A phenylalanine sits among valine, isoleucine and proline side chains on the surface of the bacterial Stage 0 sporulation protein A homolog, in a nonpolar patch bordered by polar and charged residues. This patch is the target of an 82-residue minibinder that meets it with two helices. Every effect on binding described here, like every structure, comes from calculation rather than experiment.

Target sequence: MKNNEEKKSTIRVLLADDHAVVRAGIRQFLERAGDIQVIGEASDGEMAVEMIERMAPDVAVLDIQMPKATGIEVSRVIRAHRWPIGVLILTSYDDDPYISAVLKTGANGYVLKTASPDEIIHAVRDVYQGKSVLDTEILPKVMAQIANPNPAPFYESLTDREIEILSLVARGLTNKVVGIKLKISDRTVQGHIARIFEKLQAASRTEAVMRGVSLGLIQLPEETLDHAITFEI

Starting binder: MEELRREYEEEVRQLHEQYARWQAELLREHEAKPDPNSPAALRRYRRLLAIIGRMHEYNIRELKEDYEEEYERRLREMEENQ

In silico complex, binder last:
């Protein structure tokens, strides 16, 4: 019998996670639902943005920490372009700074990667419908941040250019080299860095880089991470 | 009933094999790092293992629940046909 079921409510999902095994497991969970189809997979944030623009998924399921662009950066791109895409952040848990930054992105939902298949499936459905979703294991941290906000520094948003410059600074590049790469003068780079320090309330390059990582704006290169471990300690 | 149990046992075996493949891949990726014994590398490796371990636990639990539900349904049908 051919009824009018052609209007299937298949939720089209873009899944972005930089670990192939974890991404495969999440895909397996999502596709058990029958009404969810993973139409694309990305292993980094730049690929995620490109695929989101080209494929127009209904929901983007994003890991926070990815090469080239974080899930926070991808979420901001989605919102800046006003694409009608639900954003569900999957987190590994245990990074208090990432939770704060994620809340500021305007993502629709936040769920742990260790959540049950049903929880992840329901979160995708709720986000698709425009609802907000907060994992019950994340909720106490969010409520603690709301109820007792330490005088948490207000951080003004960095522009795309400022994020780009901060990323290059995190690689250990001098202002001169940054200027060469971006085809702007050393003085112009210094001006951008001064604004970055002001917006991040940082007193040093190291502090600015670590705060940028803590807020999910950039990721440390592998080499620099070993030298920056003292910030986390 | 015997056929259902045998199918379930085979699916359980397949899930354990999938999990073993995931663990092996994570280990290979970890060992390929420039400094696999660094505290940062070890923390990341342990976190990834925990994630896939939870995924495996959920897969096994759901498979068992589905089997038990189907088993009970068939048992009720047999009792109703007597």
């Amino acid at each position: 019998m051919k009824n009018n079921e052609e209007k299937k409510s298949t939720i089209r999902v873009l899944l972005a996670d930089d670990h192939a095994v974890v991404r495969a497991g999440i895909r397996q969970f999502l596709e058990r639902a029958g009404d969810i189809q993973v139409i694309g997979e990305a292993s980094d944030g730049e690929m995620a943005v490109e695929m989101i623009e080209r494929m127009a998924p209904d929901v983007a399921v994003l890991d926070i920490q990815m090469p080239k662009a974080t899930g926070i950066e991808v979420s901001r791109v989605i919102r800046a372009h006003r694409w009608p895409i639900g954003v569900l952040i999957l987190t590994s848990y245990d990074d208090d700074p990432y939770i704060s930054a994620v809340l500021k992105t305007g993502a629709n939902g936040y769920v742990l990667k260790t959540a049950s298949p049903d929880e992840i499936i329901h979160a995708v459905r709720d986000v698709y419908q425009g609802k907000s979703v907060l994992d019950t294991e994340i909720l106490p941290k969010v409520m603690a941040q709301i109820a007792n906000p330490n005088p948490a520094p207000f951080y003004e948003s960095l522009t795309d250019r400022e994020i780009e410059i901060l990323s290059l600074v995190a690689r250990g590049l001098t202002n001169k080299v940054v200027g060469i790469k971006l085809k702007i003068s050393d003085r112009t780079v210094q001006g951008h860095i001064a604004r970055i320090f002001e917006k991040l309330q940082a007193a040093s390059r190291t502090e600015a880089v670590m705060r940028g990582v803590s807020l999910g704006l950039i990721q440390l290169p592998e080499e620099t991470l070993d030298h920056a471990i003292t910030f986390e300690i | 009933m015997e056929e259902l149990r045998r199918e379930y046992e085979e699916e359980v075996r397949q899930l354990h094999e999938q999990y073993a493949r995931w663990q092996a891949e994570l280990l290979r990726e970890h060992e390929a790092k420039p400094d696999p014994n660094s505290p940062a590398a070890l923390r990341r490796y342990r976190r990834l293992l925990a994630i896939i371990g939870r995924m495996h636990e959920y897969n096994i639990r759901e498979l068992k629940e589905d089997y038990e539900e189907e088993y009970e349904r068939r048992l009720r049908e047999m009792e109703e046909n007597q």

Each mutant is compared with the parent sequence, the best design up to that point. Residues belong to the binder unless assigned to the target.

## Mutant 1: positions 22 and 25

The first helix receives glutamate in place of Trp22 and alanine in place of Glu25. Both original residues rest against target Val21, and the tryptophan also covers target Gly25. The mutant is predicted to bind worse, and it cannot be placed reliably on the target. Losing the broad indole ring is a plausible cause, although the two mutations are not tested separately.

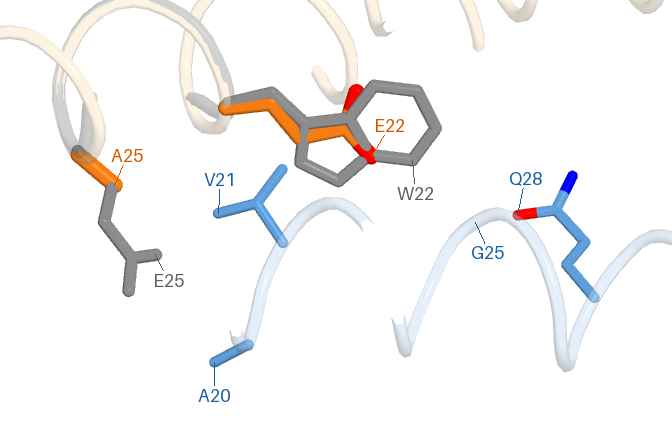
Glutamate in place of Trp22 and alanine in place of Glu25, laid onto the parent's pose, with old side chains gray, new ones orange, and target Val21, Gly25 and Gln28 blue. In every panel, a dashed line is a polar contact in that particular model; only those that persist from model to model count as bonds in the text.

## Mutant 2: position 50

On the second helix, lysine goes in place of Ala50, which has no lasting contact with the target. The predicted effect is positive, and this becomes the parent sequence. The lysine finds no steady partner either, but the binder shifts and Asn59 gains a hydrogen bond to target Arg32, suggesting an indirect benefit.

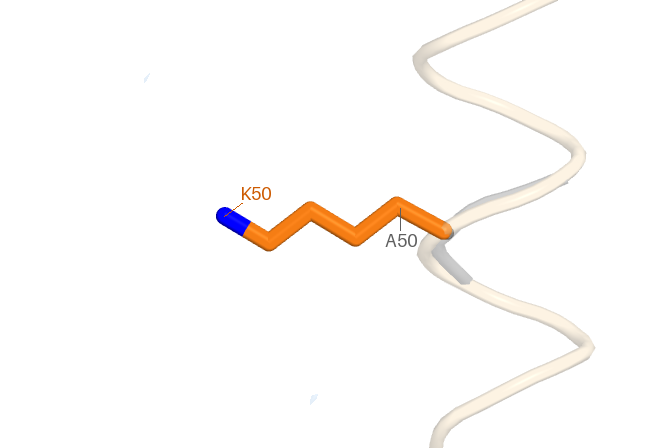
Lysine in place of Ala50, with the old binder laid onto the new pose and no target residue near enough to draw.

## Mutant 3: positions 55 and 58

Isoleucine stands in place of both Met55 and Tyr58. The methionine lies against target Val22, Gly25, Ile26 and Phe29. The tyrosine contacts target Phe29 and Ala115 through Pro117, and hydrogen-bonds to the backbone of target Thr114. This mutant is predicted to bind far worse, with no dependable bound arrangement. Isoleucine, short and branched near the backbone, probably lacks the reach needed at one or both positions.

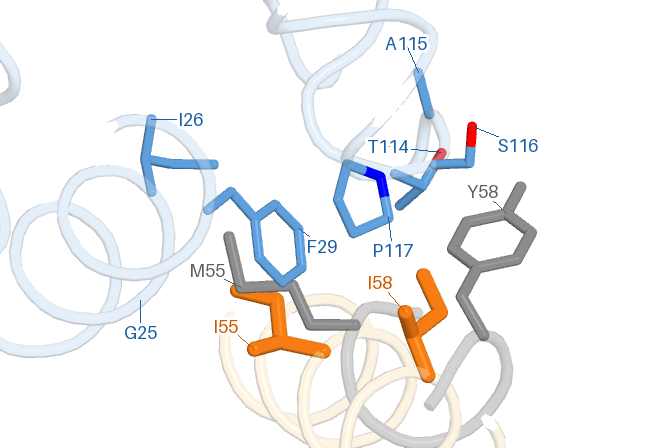
Isoleucine in place of Met55 and Tyr58, near target Ile26, Phe29 and Pro117.

## Mutant 4: positions 47 and 58

Leucine in place of Arg47, which touches target Ser92, accompanies phenylalanine in place of Tyr58, the ring beside target Phe29. The predicted effect is negative, and the binder's placement becomes uncertain. Phenylalanine lacks the hydroxyl that can bond to target Thr114, but the leucine could equally be responsible.

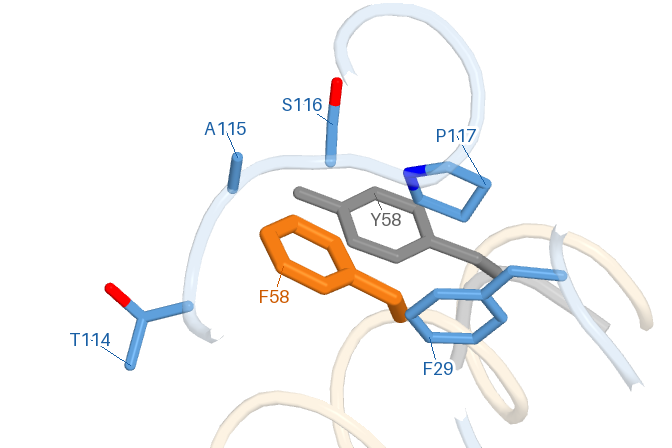
Phenylalanine in place of Tyr58, beside target Phe29, Thr114 and Pro117.

## Mutant 5: positions 47 and 54

This mutant has threonine in place of Arg47 and asparagine in place of Arg54. The arginines lean on target Ser92 and Thr114, respectively. It is predicted to bind far better, and both mutations are kept.

Asn54 hydrogen-bonds to the backbone of target Thr114, while Thr47 only grazes the surface. As the binder shifts, Glu29 bonds to target His19, Arg43 meets target Tyr93, and Lys50 reaches target Thr114. Arg44 and Tyr58 lose hydrogen bonds, and Leu26 loses its packing against target Val21. The shorter side chains may let the helix settle more favorably against the target's loops.

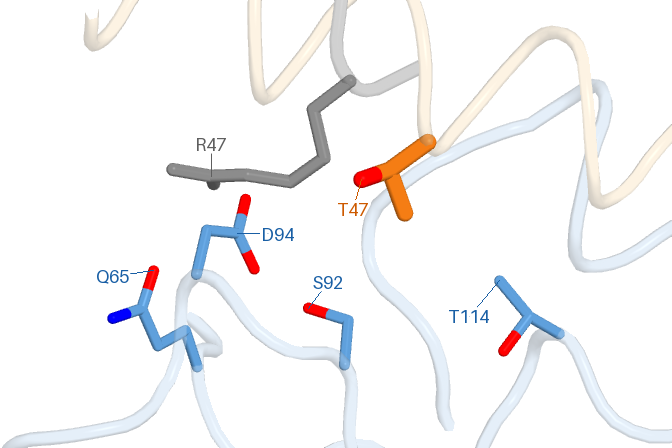
Threonine in place of Arg47, near target Ser92, Asp94 and Thr114.

## Mutant 6: positions 26 and 63

Isoleucine goes in place of Leu26, which brushes target His19, and alanine in place of Leu63, which has no steady target partner. The predicted effect is positive, so both enter the parent sequence. Ile26 lightly contacts target His19 and Val21, and Ala63 just reaches target Arg32. A new salt bridge between Glu11 and that arginine may explain the gain.

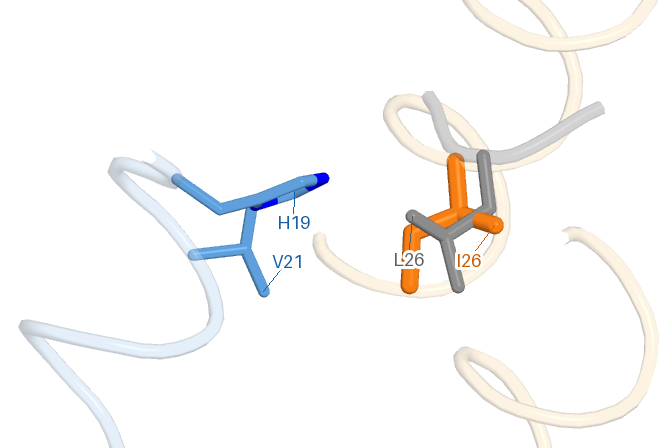
Isoleucine in place of Leu26, beside target His19 and Val21.

## Mutant 7: position 54

Threonine is put in place of Asn54, which bonds to the backbone of target Thr114. The predicted effect is strongly negative. Thr54 merely skims that loop, and other contacts disappear, including the Glu11 salt bridge. Although threonine can form hydrogen bonds, its hydroxyl probably cannot reach as far as the asparagine amide.

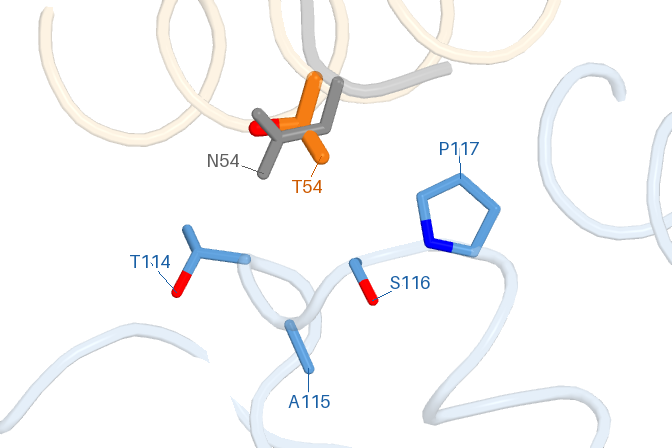
Threonine in place of Asn54, alongside target Thr114 through Pro117.

## Mutant 8: positions 11 and 18

Here aspartate is in place of Glu11, which pairs with target Arg32, and asparagine in place of Gln18, which hydrogen-bonds to target Gln28. The mutant is predicted to bind far worse. Both new residues scarcely reach their partners, and Asn59 also loses a bond to target Gln28. Each mutation keeps the functional group but removes a methylene, so length appears to matter.

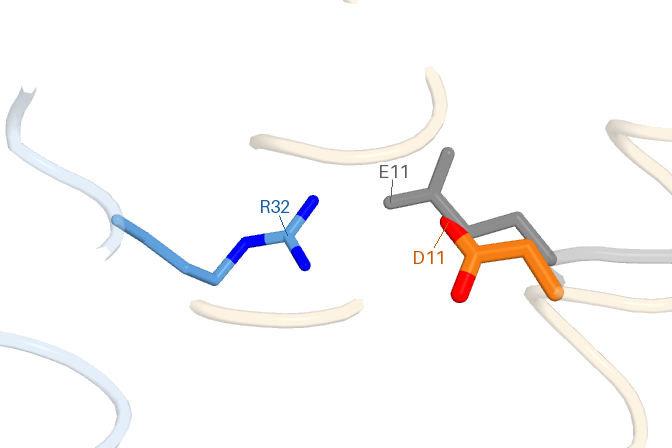
Aspartate in place of Glu11, near target Arg32.

## Mutant 9: position 54

With valine in place of Asn54, the hydrogen-bond partner of target Thr114, the design is predicted to bind far worse. Valine makes only glancing contact with the loop, the Glu11 salt bridge breaks, and Trp22 and Ile51 lose some packing. Arginine, threonine and valine all miss the backbone bond here, which suggests that the site favors asparagine's particular geometry.

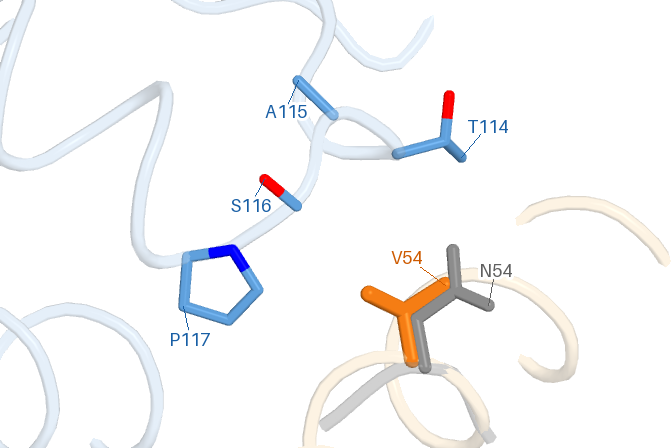
Valine in place of Asn54 near target Thr114 through Pro117, with the old binder laid onto the new pose.

## Mutant 10: positions 44 and 62

Leucine in place of Arg44 is combined with aspartate in place of Glu62. The arginine grazes target His19, Ser92 and Tyr93, and the glutamate lies against target Arg32. The predicted effect is negative. Asp62 forms a salt bridge with target Arg32, but Glu29 loses its bond to target His19 and Tyr58 its packing against target Ile121. These losses may outweigh the new charge pair.

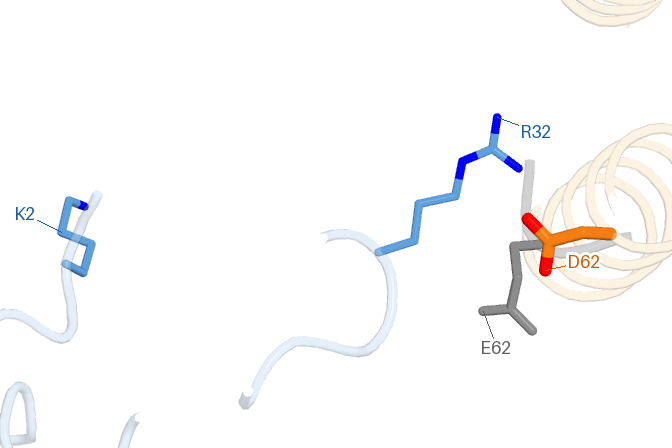
Aspartate in place of Glu62, near target Lys2 and Arg32.

## Mutant 11: position 66

Arginine goes in place of Asp66, a salt-bridge partner of target Arg32. This mutant is predicted to bind worse. Two positive charges now sit close together, and Glu62 no longer rests against the target arginine. Trading attraction for repulsion is the likely cause.

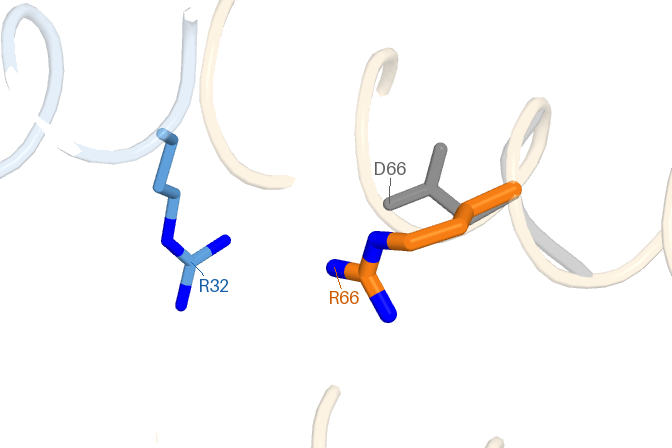
Arginine in place of Asp66 near target Arg32, with the old binder laid onto the new pose.

## Mutant 12: positions 51 and 69

The mutations are tyrosine in place of Ile51, which nestles against target Val22, Lys113 and Thr114, and tryptophan in place of Glu69, which has no steady target contact. The predicted effect is strongly negative, and no trustworthy complex emerges. A ring may be too bulky at position 51, though Trp69 could contribute.

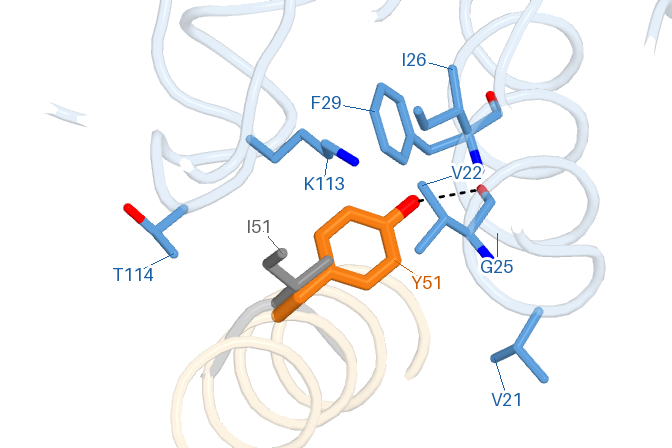
Tyrosine in place of Ile51, among target Val22, Phe29, Lys113 and Thr114.

## Mutant 13: positions 18 and 51

Asparagine in place of Gln18, the partner of target Gln28, comes with glutamate in place of Ile51, the neighbor of target Val22, Lys113 and Thr114. The design is predicted to bind far worse. Glu51 keeps the loop contacts but loses the valine, and neither Asn18 nor Asn59 bonds to target Gln28. A charge in nonpolar surroundings and a shortened amide may both be costly.

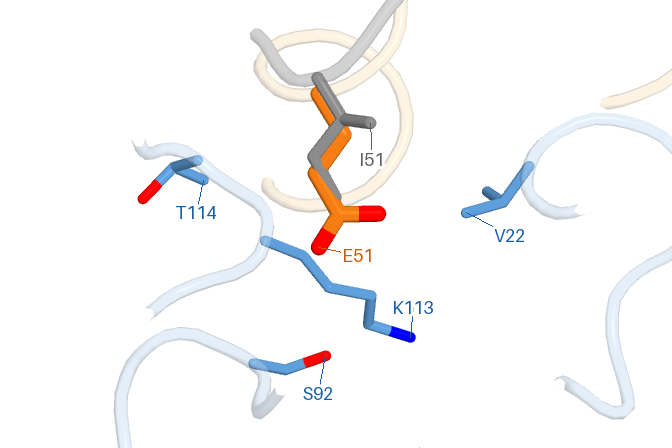
Glutamate in place of Ile51, near target Val22, Lys113 and Thr114.

## Mutant 14: positions 51 and 63

Tryptophan stands in place of Ile51, between target Val22 and Lys113, and tyrosine in place of Ala63, which brushes target Arg32. The predicted effect is strongly negative, leaving the bound arrangement unresolved. Crowding at position 51 would fit both this result and the one with tyrosine there, but neither mutation is tested alone.

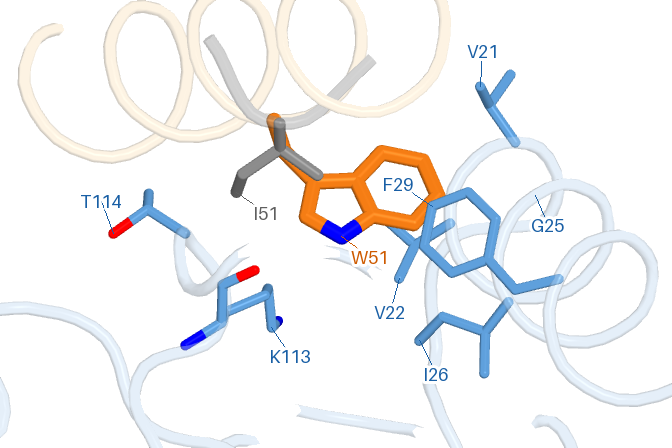
Tryptophan in place of Ile51, among target Val22, Ile26, Phe29 and Lys113.

## Mutant 15: positions 44 and 62

Proline goes in place of Arg44, which lightly touches target His19, Ser92 and Tyr93, and lysine in place of Glu62, which rests on target Arg32. The mutant is predicted to bind better and becomes the parent sequence. Pro44 grazes target Tyr93, Thr47 now packs against that ring, and Lys62 keeps the arginine contact despite its charge. Proline may adjust the early part of the helix, but the contacts do not settle which mutation helps.

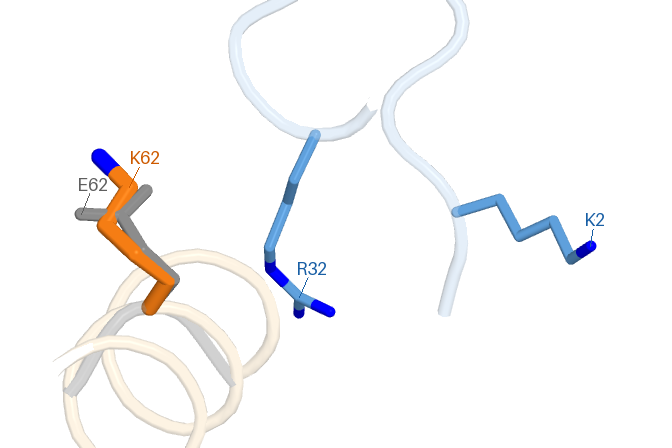
Lysine in place of Glu62, near target Lys2 and Arg32.

## Mutant 16: positions 11 and 43

Serine in place of Glu11 is paired with histidine in place of Arg43. The original residues form salt bridges with target Arg32 and Asp95, respectively, and Arg43 also lies against target Tyr93. The predicted effect is negative. Ser11 has no steady partner, His43 touches target Glu222 instead, and Thr47 loses its packing on target Tyr93. Although Ile51 regains contact with target Val22, the missing salt bridges probably count for more.

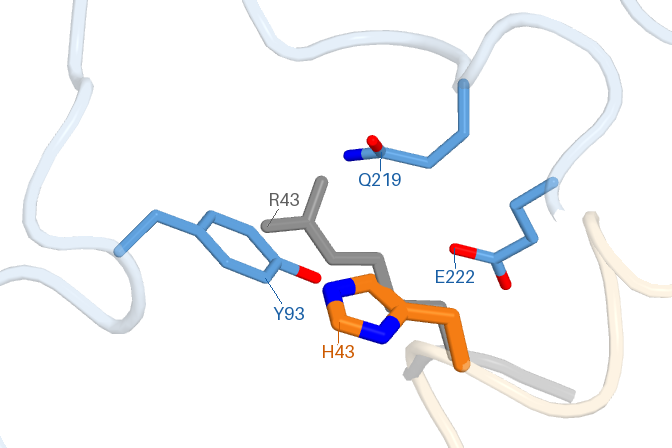
Histidine in place of Arg43 near target Tyr93, Gln219 and Glu222, with the old binder laid onto the new pose.

## What the target favors

The best design is mutant 15, which is predicted to bind far better than the start and has a confidently modelled interface. It carries Ile26, Pro44, Thr47, Lys50, Asn54, Lys62 and Ala63.

Final binder: MEELRREYEEEVRQLHEQYARWQAEILREHEAKPDPNSPAALRPYRTLLKIIGNMHEYNIRKAKEDYEEEYERRLREMEENQ

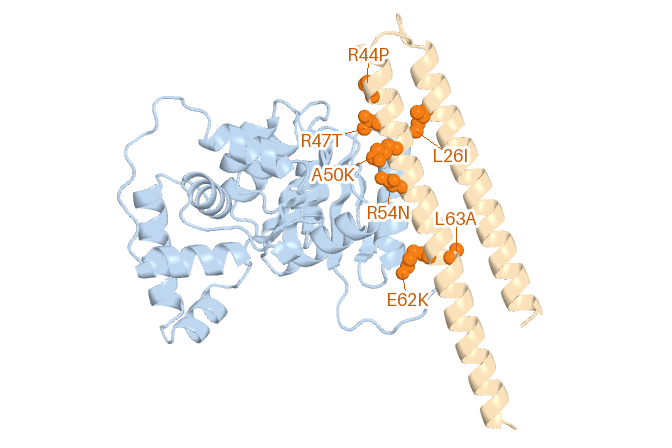
The final complex, with the target pale blue, the binder pale orange, and side chains that differ from the start as orange spheres.

The predictions favor a nonpolar center, with Met55 and Tyr58 around target Phe29, Trp22 over target Val21 and Gly25, and a medium-sized aliphatic residue at position 51. Beside this center, the clearest preference is for asparagine at position 54, bonded to the backbone of target Thr114.

At the rim, they favor polar side chains with enough reach: Glu11 and Asp66 for target Arg32, Gln18 and Asn59 for target Gln28, and Glu29 for target His19. Arg43 and Arg61 complement target Asp95 and Asp118.

The predictions disfavor threonine or valine at position 54 and arginine at 66. On the less direct evidence of double mutants, they also disfavor rings or negative charge at 51, shorter side chains at 11 and 18, and the loss of the large nonpolar residues at the center.